Biochemist: The target is 50S ribosomal protein L29 from Cytophagales: MAFETKTKLKIEKRISELKTIQSDYFKTKKSERPSEGLDTAREELNRLKTILANSYRGRENSQEDTDFVNSTFA

The starting antibody Fv, numbered sequentially along each chain, is: VH: QVQLVESGGVVVQPGGSLRLSCAASGFAFKFYFMHWVRQAPGKGLEWVSLINNVGSIIHYSDSVKGRFTISRDNSKNSLYLQMNSLRTEDTALYYCAKNRGTGPSSSYLDAWGQGTLVTVSS VL: QSVLTQPPSASGTPGQRVTISCSGSSAKFESYYVNWYQHLPGTAPKLLIYSNNKRPSGVPDRFSGSKSGTSASLAISGLQSEDEADYYCAAFLNVRTLVFGGGTKLTVL

Computed backbone of the complex, before any changes:
Amino acid sequence: MAFETKTKLKIEKRISELKTIQSDYFKTKKSERPSEGLDTAREELNRLKTILANSYRGRENSQEDTDFVNSTFA
Amino acid sequence: QVQLVESGGVVVQPGGSLRLSCAASGFAFKFYFMHWVRQAPGKGLEWVSLINNVGSIIHYSDSVKGRFTISRDNSKNSLYLQMNSLRTEDTALYYCAKNRGTGPSSSYLDAWGQGTLVTVSS
Amino acid sequence: QSVLTQPPSASGTPGQRVTISCSGSSAKFESYYVNWYQHLPGTAPKLLIYSNNKRPSGVPDRFSGSKSGTSASLAISGLQSEDEADYYCAAFLNVRTLVFGGGTKLTVL
């Protein structure tokens, strides 16, 4: 359903952190970068963006995504 | 070449406190979620805690919540576990473990240290 | 939270195929990814299988994982004496807690 304002702010902070991770990755010497790349960080970023977009547009998030937000950010 | 070295395990009395350290090398520590896992004598593996790459997301097992604090210092490539209000059931070999990916999609612990022994005994 | 249940022991002779089960008590288990770890006493645990059925580099292909319904399975074909170890399944529940099964002690006869 609707998330509290403090929860949305924590999600926005995490989104900012994930963008910083992307920047740091490309600033890191190629030989020292994660060999797995950024796939899992990008998955988290996209998931959180979708969750916030659904919340702002009055769309339901899945129960799985709602549980994730409530356990991680609430 | 990935290496995790735990330290700080000693004998301590019930109610006491102890801080464990884990020194990481051979990988870009600041990108990875990190975990503590423990094994009591004669028992199986028990997950203790995780911390994300910057320390903004932290989770604990119910058995340690409120007593243990996980933290990290990315400038020192180090992971920590502050253990307070220790109990005899906290006696275990404590492992530091590296999550495989740079995000939380699954917790696959693809590198582990050899562990540091904590004994909580009167 | 669901408990991951493994048999406490398993055994086989060299060359045989052995399976070790891991079952969850919750319907949510079907949506979880299962990992398997090998633990030789006195050494660090080692990741054998991730994401139900994928092997990390360096793990022999005689180790395989599968998952169906509320059960996951580790299979070891061509059993060798060095496979004698403790084996743990694990799952990441609700994207915040990692749970290990109780472990299975595999004896190679």

Structural biologist: The structures are computer models, and every effect on binding is predicted from them rather than measured.

Biochemist: What does VH N53Q do?

Structural biologist: It outperforms the start by a wide margin in silico and becomes the baseline. In CDR-H2, VH Gln53 hydrogen-bonds to target Arg14 and packs against target Ile21, just as asparagine does. Elsewhere, VH Asp110 no longer sits near the like-charged target Glu36. That relief or the longer amide's reach may help, but the contacts don't really explain so large a gain.

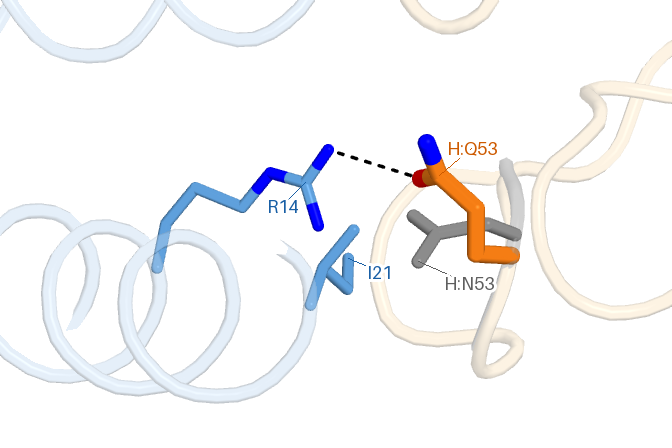
VH N53Q beside target Arg14 and Ile21, with the old side chain gray, the new one orange and target residues blue. Only one of the repeated predictions is pictured each time, with dashes for its possible hydrogen bonds; the discussion ignores those that don't recur across predictions.

Biochemist: How about VH Y32F/T102V with VL Y32R?

Structural biologist: That variant underperforms badly in silico. In the baseline, VH Tyr32 and Thr102 rest on target Pro34, and Thr102 also hydrogen-bonds to target Thr40, while VL Tyr32 has no stable contact. Valine lacks threonine's hydroxyl, which could matter, but the variant's placement is too uncertain to assign a cause.

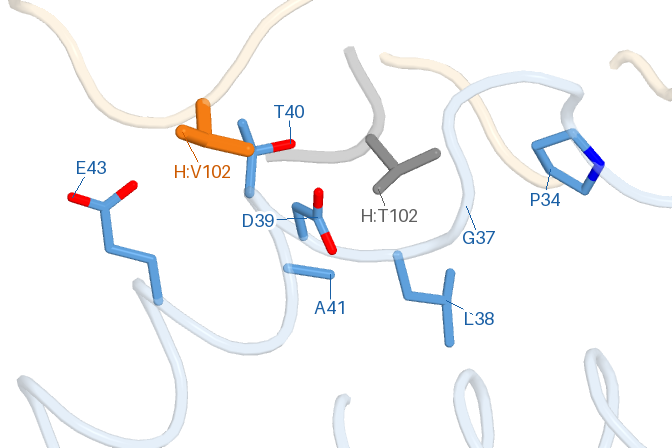
VH T102V, overlaid on the earlier pose, near target Pro34, Leu38 and Thr40.

Biochemist: And VH N52S/V54A with VL V95A?

Structural biologist: It strongly outperforms the baseline in silico and replaces it. VH Ser52 hydrogen-bonds to target Glu17, which asparagine only grazes, and VH Ala54 keeps valine's packing there while adding a backbone hydrogen bond. Smaller side chains may let CDR-H2 settle closer to this helix. In CDR-L3, VL Ala95 gives up valine's packing on target Phe68, and CDR-H3 loses its hydrogen bonds to target Thr40. No substitution can be credited separately.

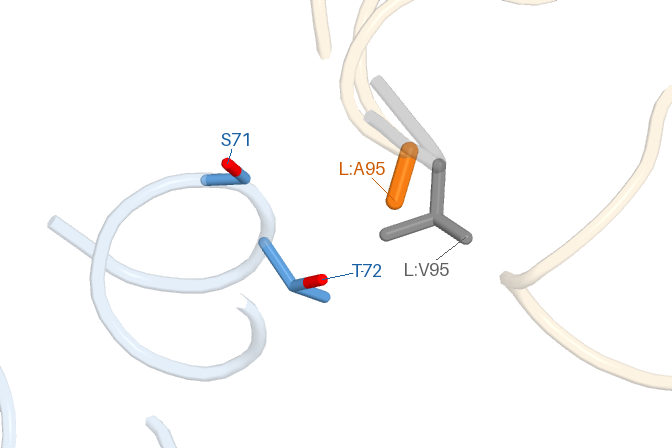
VL V95A near target Ser71 and Thr72, with the old binder overlaid on the new pose.

Biochemist: What about VH S56E/P104I with VL L93F?

Structural biologist: This one outperforms in silico, so all three are carried forward. VH Glu56 loses serine's side-chain hydrogen bond to target Glu17 but keeps the backbone one and still lies against target Lys13. In CDR-H3, VH Ile104 packs on target Glu44 and Phe68 like proline, and adds a backbone hydrogen bond to Glu44, plausibly through the NH that proline lacks. VH Arg100 gains a salt bridge to target Glu36. Neither residue at VL 93 makes lasting contact.

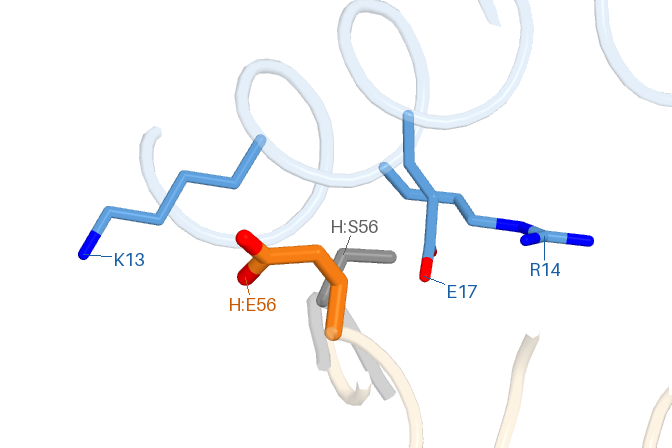
VH S56E beside target Lys13, Arg14 and Glu17.

Biochemist: What happens with VH K30H and VL N94G/A95G?

Structural biologist: It performs on a par with the baseline in silico and isn't kept. In CDR-H1, VH His30 still packs against target Asp24, without lysine's salt bridge. The VL glycines lose alanine's packing on target Phe68, which the baseline does show, but retain backbone hydrogen bonds to target Ser71 and Thr72. That part of CDR-L3 seems to work mainly through its backbone.

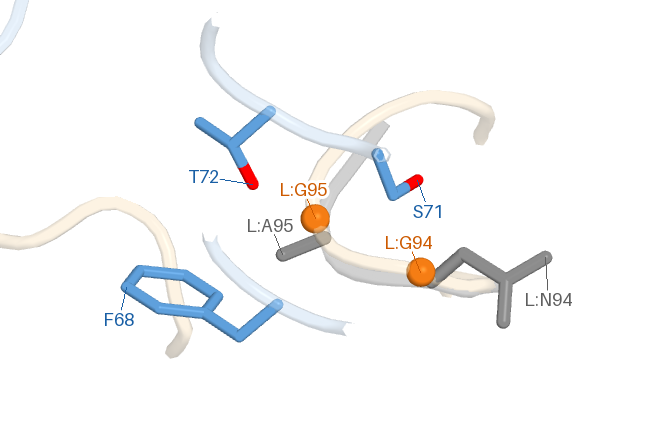
VL N94G/A95G near target Phe68, Ser71 and Thr72.

Biochemist: And VH S52N/R100E/I104L?

Structural biologist: In silico it underperforms by a lot. VH Glu100 hydrogen-bonds to target Ser35, but puts a negative charge beside target Glu36 where arginine forms a salt bridge. VH Asn52 still bonds to target Glu17, yet several neighboring backbone bonds to it disappear. VH Leu104 reproduces isoleucine's contacts, so repulsion and a disturbed CDR-H2 are the likelier causes.

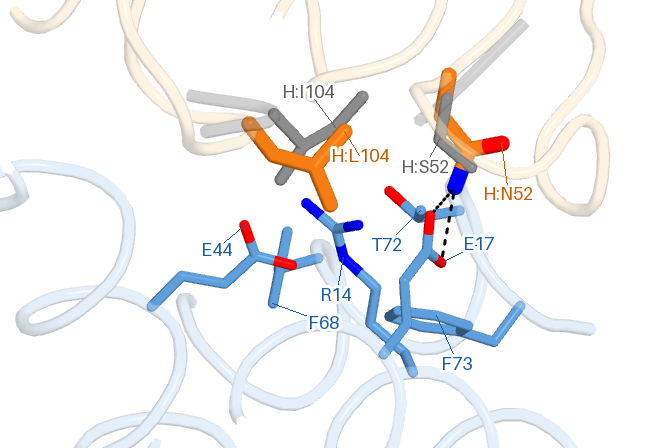
VH I104L and S52N with target Arg14, Glu17, Glu44 and Phe68.

Biochemist: How does VH S52D/E56Y with VL N94S fare?

Structural biologist: It underperforms heavily in silico. VH Asp52 gains a salt bridge to target Arg14, but swaps serine's hydrogen bond for a like charge next to target Glu17. VH Tyr56 keeps its packing while losing the backbone bond to Glu17, and VL Ser94 only brushes target Ser71, to which asparagine's backbone bonds. The new bridge apparently can't offset these losses.

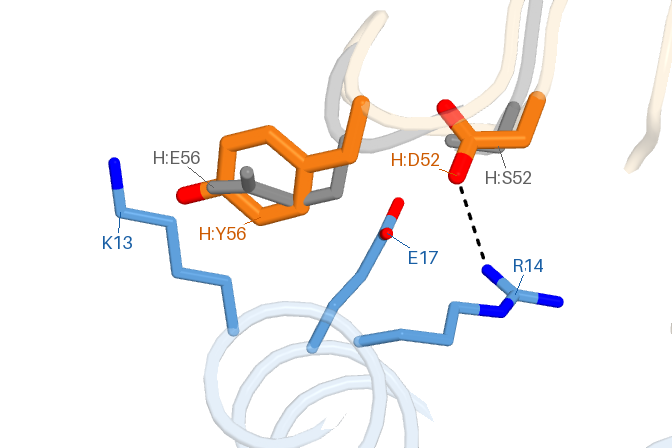
VH E56Y and S52D among target Lys13, Arg14 and Glu17.

Biochemist: What of VH K30V/Y32L/G103L?

Structural biologist: The variant greatly underperforms in silico. VH Val30 loses lysine's hold on target Asp24, and VH Leu32 loses tyrosine's on target Pro34. In the baseline, the backbones of VH Thr102 and Gly103 again bond to target Thr40. VH Leu103 packs on Thr40 and Glu44 instead, and those bonds vanish, perhaps because its bulk holds the loop off the helix.

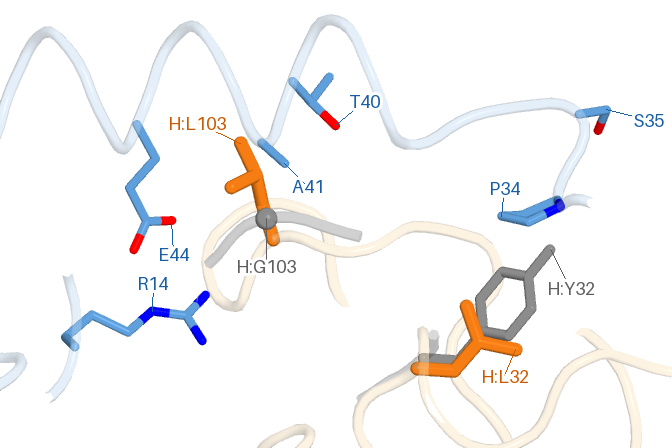
VH G103L and Y32L near target Pro34, Thr40 and Glu44.

Biochemist: And VH F31I/Y32A/T102Y?

Structural biologist: It underperforms the baseline by far in silico. VH Phe31 spans target Ile21, Asp24, Tyr25, Thr28 and Pro34, whereas isoleucine misses Thr28 and Pro34. VH Ala32 also lets go of Pro34. VH Tyr102 reaches target Ile21, Tyr25 and Gly37, but loses threonine's bonds to the Thr40 side chain or the Ala41 backbone, keeping only its backbone bond to Thr40 and adding one to Gly37. The extra packing doesn't seem to compensate.

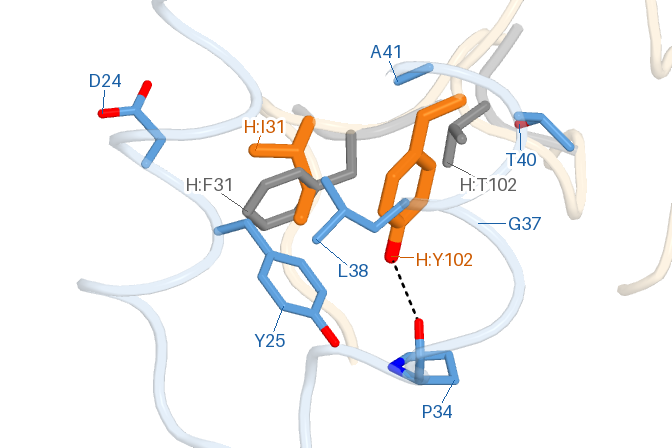
VH T102Y and F31I near target Tyr25, Pro34, Leu38 and Thr40.

Biochemist: What does VH K30S/F31P/R100W give?

Structural biologist: It underperforms sharply in silico. VH Ser30 loses target Asp24, and VH Pro31 keeps only the Thr28 and Pro34 end of phenylalanine's patch. VH Trp100 lies against target Glu36 with no charge to pair with it. The whole pose shifts, and CDR-H2 loses hydrogen bonds to target Arg14 and Glu17.

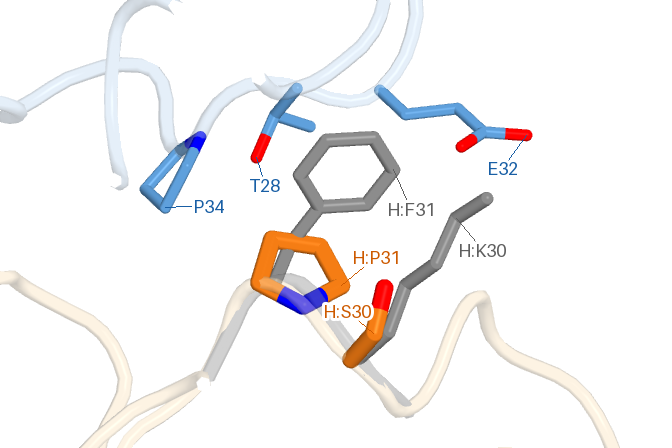
VH F31P and K30S near target Thr28, Glu32 and Pro34, with the old binder overlaid on the new pose.

Biochemist: And VH F31S alone?

Structural biologist: That is enough to underperform by a large margin in silico. VH Ser31 touches target Pro34 and hydrogen-bonds to the target Glu32 backbone, but abandons Ile21, Asp24, Tyr25 and Thr28. This substitution isolates the position, and suggests that a small polar group can't replace the ring's broad, largely nonpolar packing.

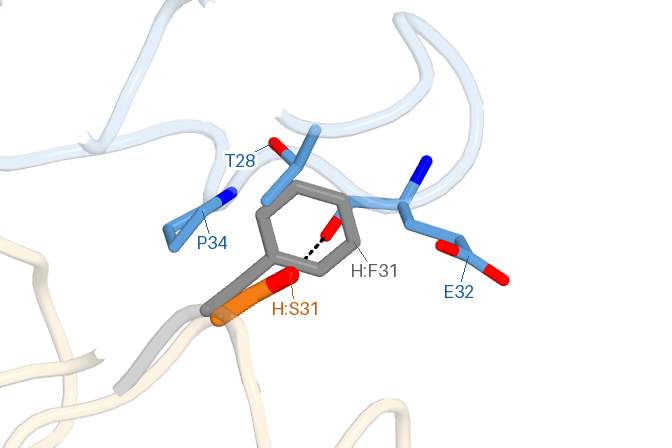
VH F31S near target Thr28, Glu32 and Pro34, with the old binder overlaid on the new pose.

Biochemist: How about VH H59Y/G103S with VL R96K?

Structural biologist: It underperforms in silico. VH Tyr59 keeps histidine's bond to the target Thr72 backbone and adds one to target Lys10, but loses packing on Thr72. VL Lys96 trades arginine's bond to the target Ser71 backbone for packing on Thr72. VH Ser103, like leucine, packs on target Thr40 and Glu44 while the loop's backbone bonds to Thr40 go, so even a small side chain may intrude.

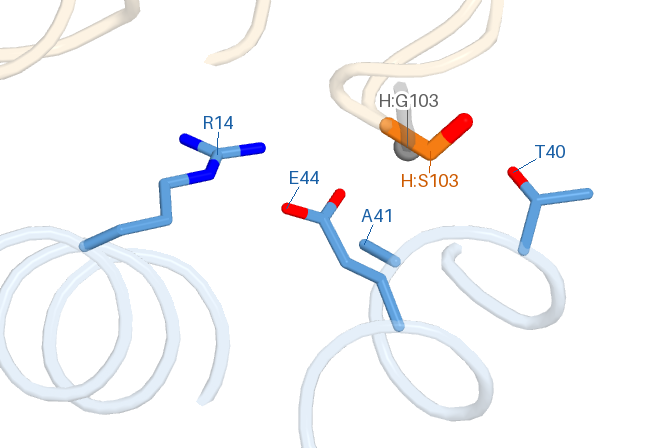
VH G103S near target Thr40, Ala41 and Glu44.

Biochemist: And VH F31W/G103S/I104V?

Structural biologist: This also underperforms in silico. VH Trp31 covers the same target residues as phenylalanine, and VH Val104 retains isoleucine's contacts. With VH Ser103, the backbone bonds to target Thr40 disappear again. That makes serine a suspect, though the larger ring could contribute.

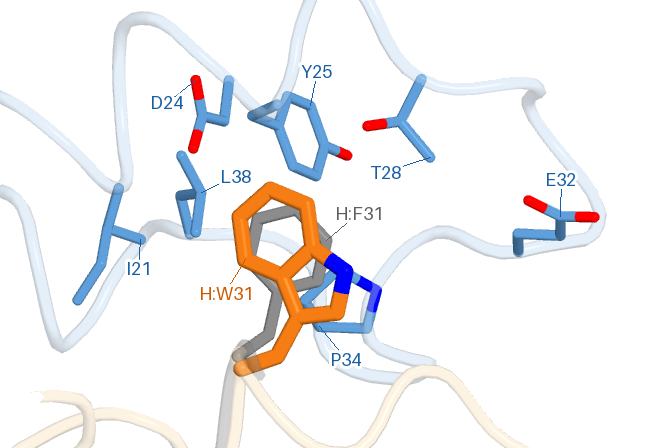
VH F31W among target Ile21, Asp24, Tyr25, Thr28 and Pro34.

Biochemist: What does VH S52R do?

Structural biologist: It drastically underperforms in silico. VH Arg52 reaches a salt bridge with target Glu44, but sits near the positive target Arg14. Serine's bond to target Glu17 is lost, along with backbone bonds from VH Gly55 and Glu56. With Arg14 and Glu17 side by side, either charge meets a like one, so small and neutral seems to fit best.

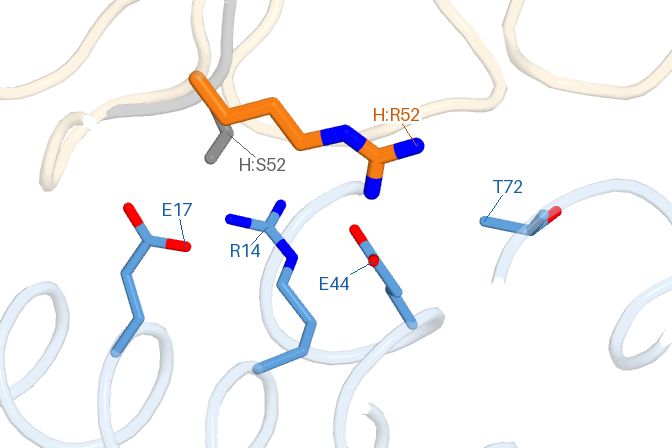
VH S52R with target Arg14, Glu17 and Glu44.

Biochemist: Then VH Y32F/E56S/I104P?

Structural biologist: In silico, it underperforms the baseline. VH Phe32 packs on target Pro34 as tyrosine does. VH Ser56 regains its side-chain bond to target Glu17, but VH Pro104 loses the backbone bond to target Glu44, and the VH Arg100 salt bridge goes too. These reversals support the earlier pair of substitutions without separating them.

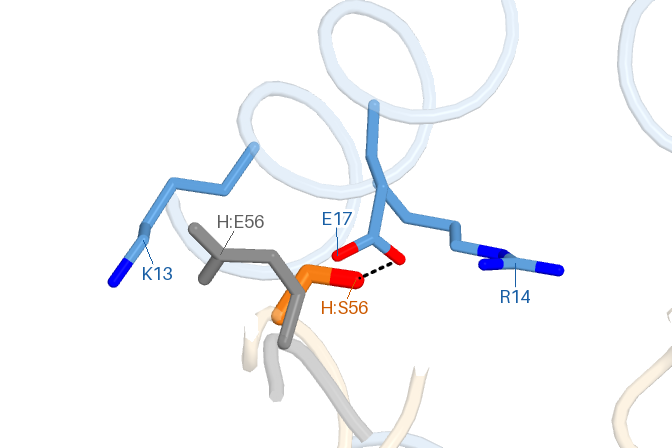
VH E56S beside target Lys13, Arg14 and Glu17.

Biochemist: And VL A95S?

Structural biologist: It roughly matches the baseline in silico, so alanine stays. VL Ser95 still packs on target Phe68, and losing the backbone bond to target Thr72 has no evident cost. The position appears to accept various small residues.

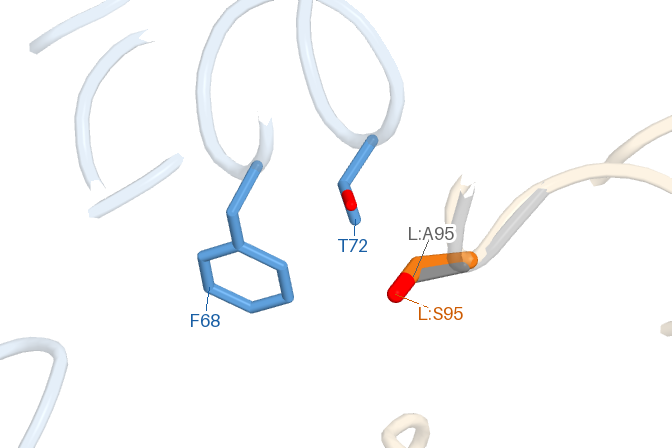
VL A95S near target Phe68 and Thr72.

Biochemist: What about VH K30Q/F33H/G103A?

Structural biologist: That variant underperforms in silico. VH Gln30 loses lysine's salt bridge and packing with target Asp24, and VH His33 only skims target Arg14, which phenylalanine packs against. VH Ala103 touches target Thr40, but the backbone bonds there are lost once more, suggesting that even a methyl group is unwelcome.

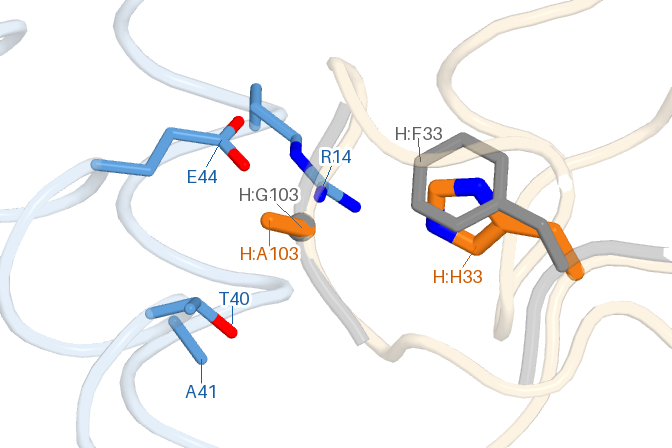
VH G103A and F33H near target Arg14, Thr40 and Glu44.

Biochemist: And VH Y32L/G55N/R100H?

Structural biologist: It comes out about level in silico, and the baseline stands. VH Leu32 keeps tyrosine's packing on target Pro34 this time, and VH Asn55 keeps glycine's backbone bond to target Glu17. VH His100 touches target Glu36 without the salt bridge, while new hydrogen bonds from VH Thr102 to Glu36 may make up for it.

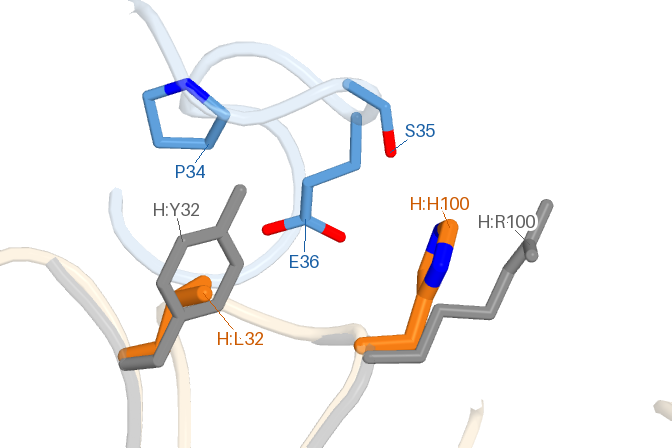
VH R100H and Y32L near target Pro34, Ser35 and Glu36.

Biochemist: Which design is best overall?

Structural biologist: The one carrying VH N52S/N53Q/V54A/S56E/P104I and VL L93F/V95A. It far outperforms the start in silico, with a confidently predicted interface: VH: QVQLVESGGVVVQPGGSLRLSCAASGFAFKFYFMHWVRQAPGKGLEWVSLISQAGEIIHYSDSVKGRFTISRDNSKNSLYLQMNSLRTEDTALYYCAKNRGTGISSSYLDAWGQGTLVTVSS VL: QSVLTQPPSASGTPGQRVTISCSGSSAKFESYYVNWYQHLPGTAPKLLIYSNNKRPSGVPDRFSGSKSGTSASLAISGLQSEDEADYYCAAFFNARTLVFGGGTKLTVL

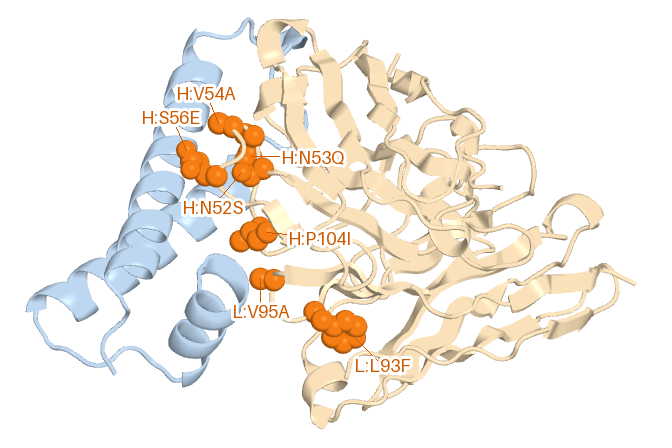
The final complex, with the target pale blue, the binder pale orange and side chains that differ from the start as orange spheres.

Biochemist: So what does this target want from a binder?

Structural biologist: The predictions favor an aromatic ring at VH 31, best supported for phenylalanine, across the target patch running from Ile21 to Pro34. In CDR-H2 they favor a small, neutral serine at VH 52 and glutamine at VH 53, with the loop's backbone gathered around target Glu17. In CDR-H3 they favor threonine at VH 102 and glycine at VH 103 against target Thr40, then an aliphatic residue at VH 104 that bonds to Glu44 through its backbone and packs on Phe68, though these preferences come from combined substitutions.

The salt bridges from VH Lys30 and Arg100 look replaceable, at least in variants carrying histidine there, and VL 94 and 95 tolerate glycine. The models argue against shrinking VH 31, putting either charge at VH 52, adding a side chain at VH 103, or facing target Glu36 with another acid.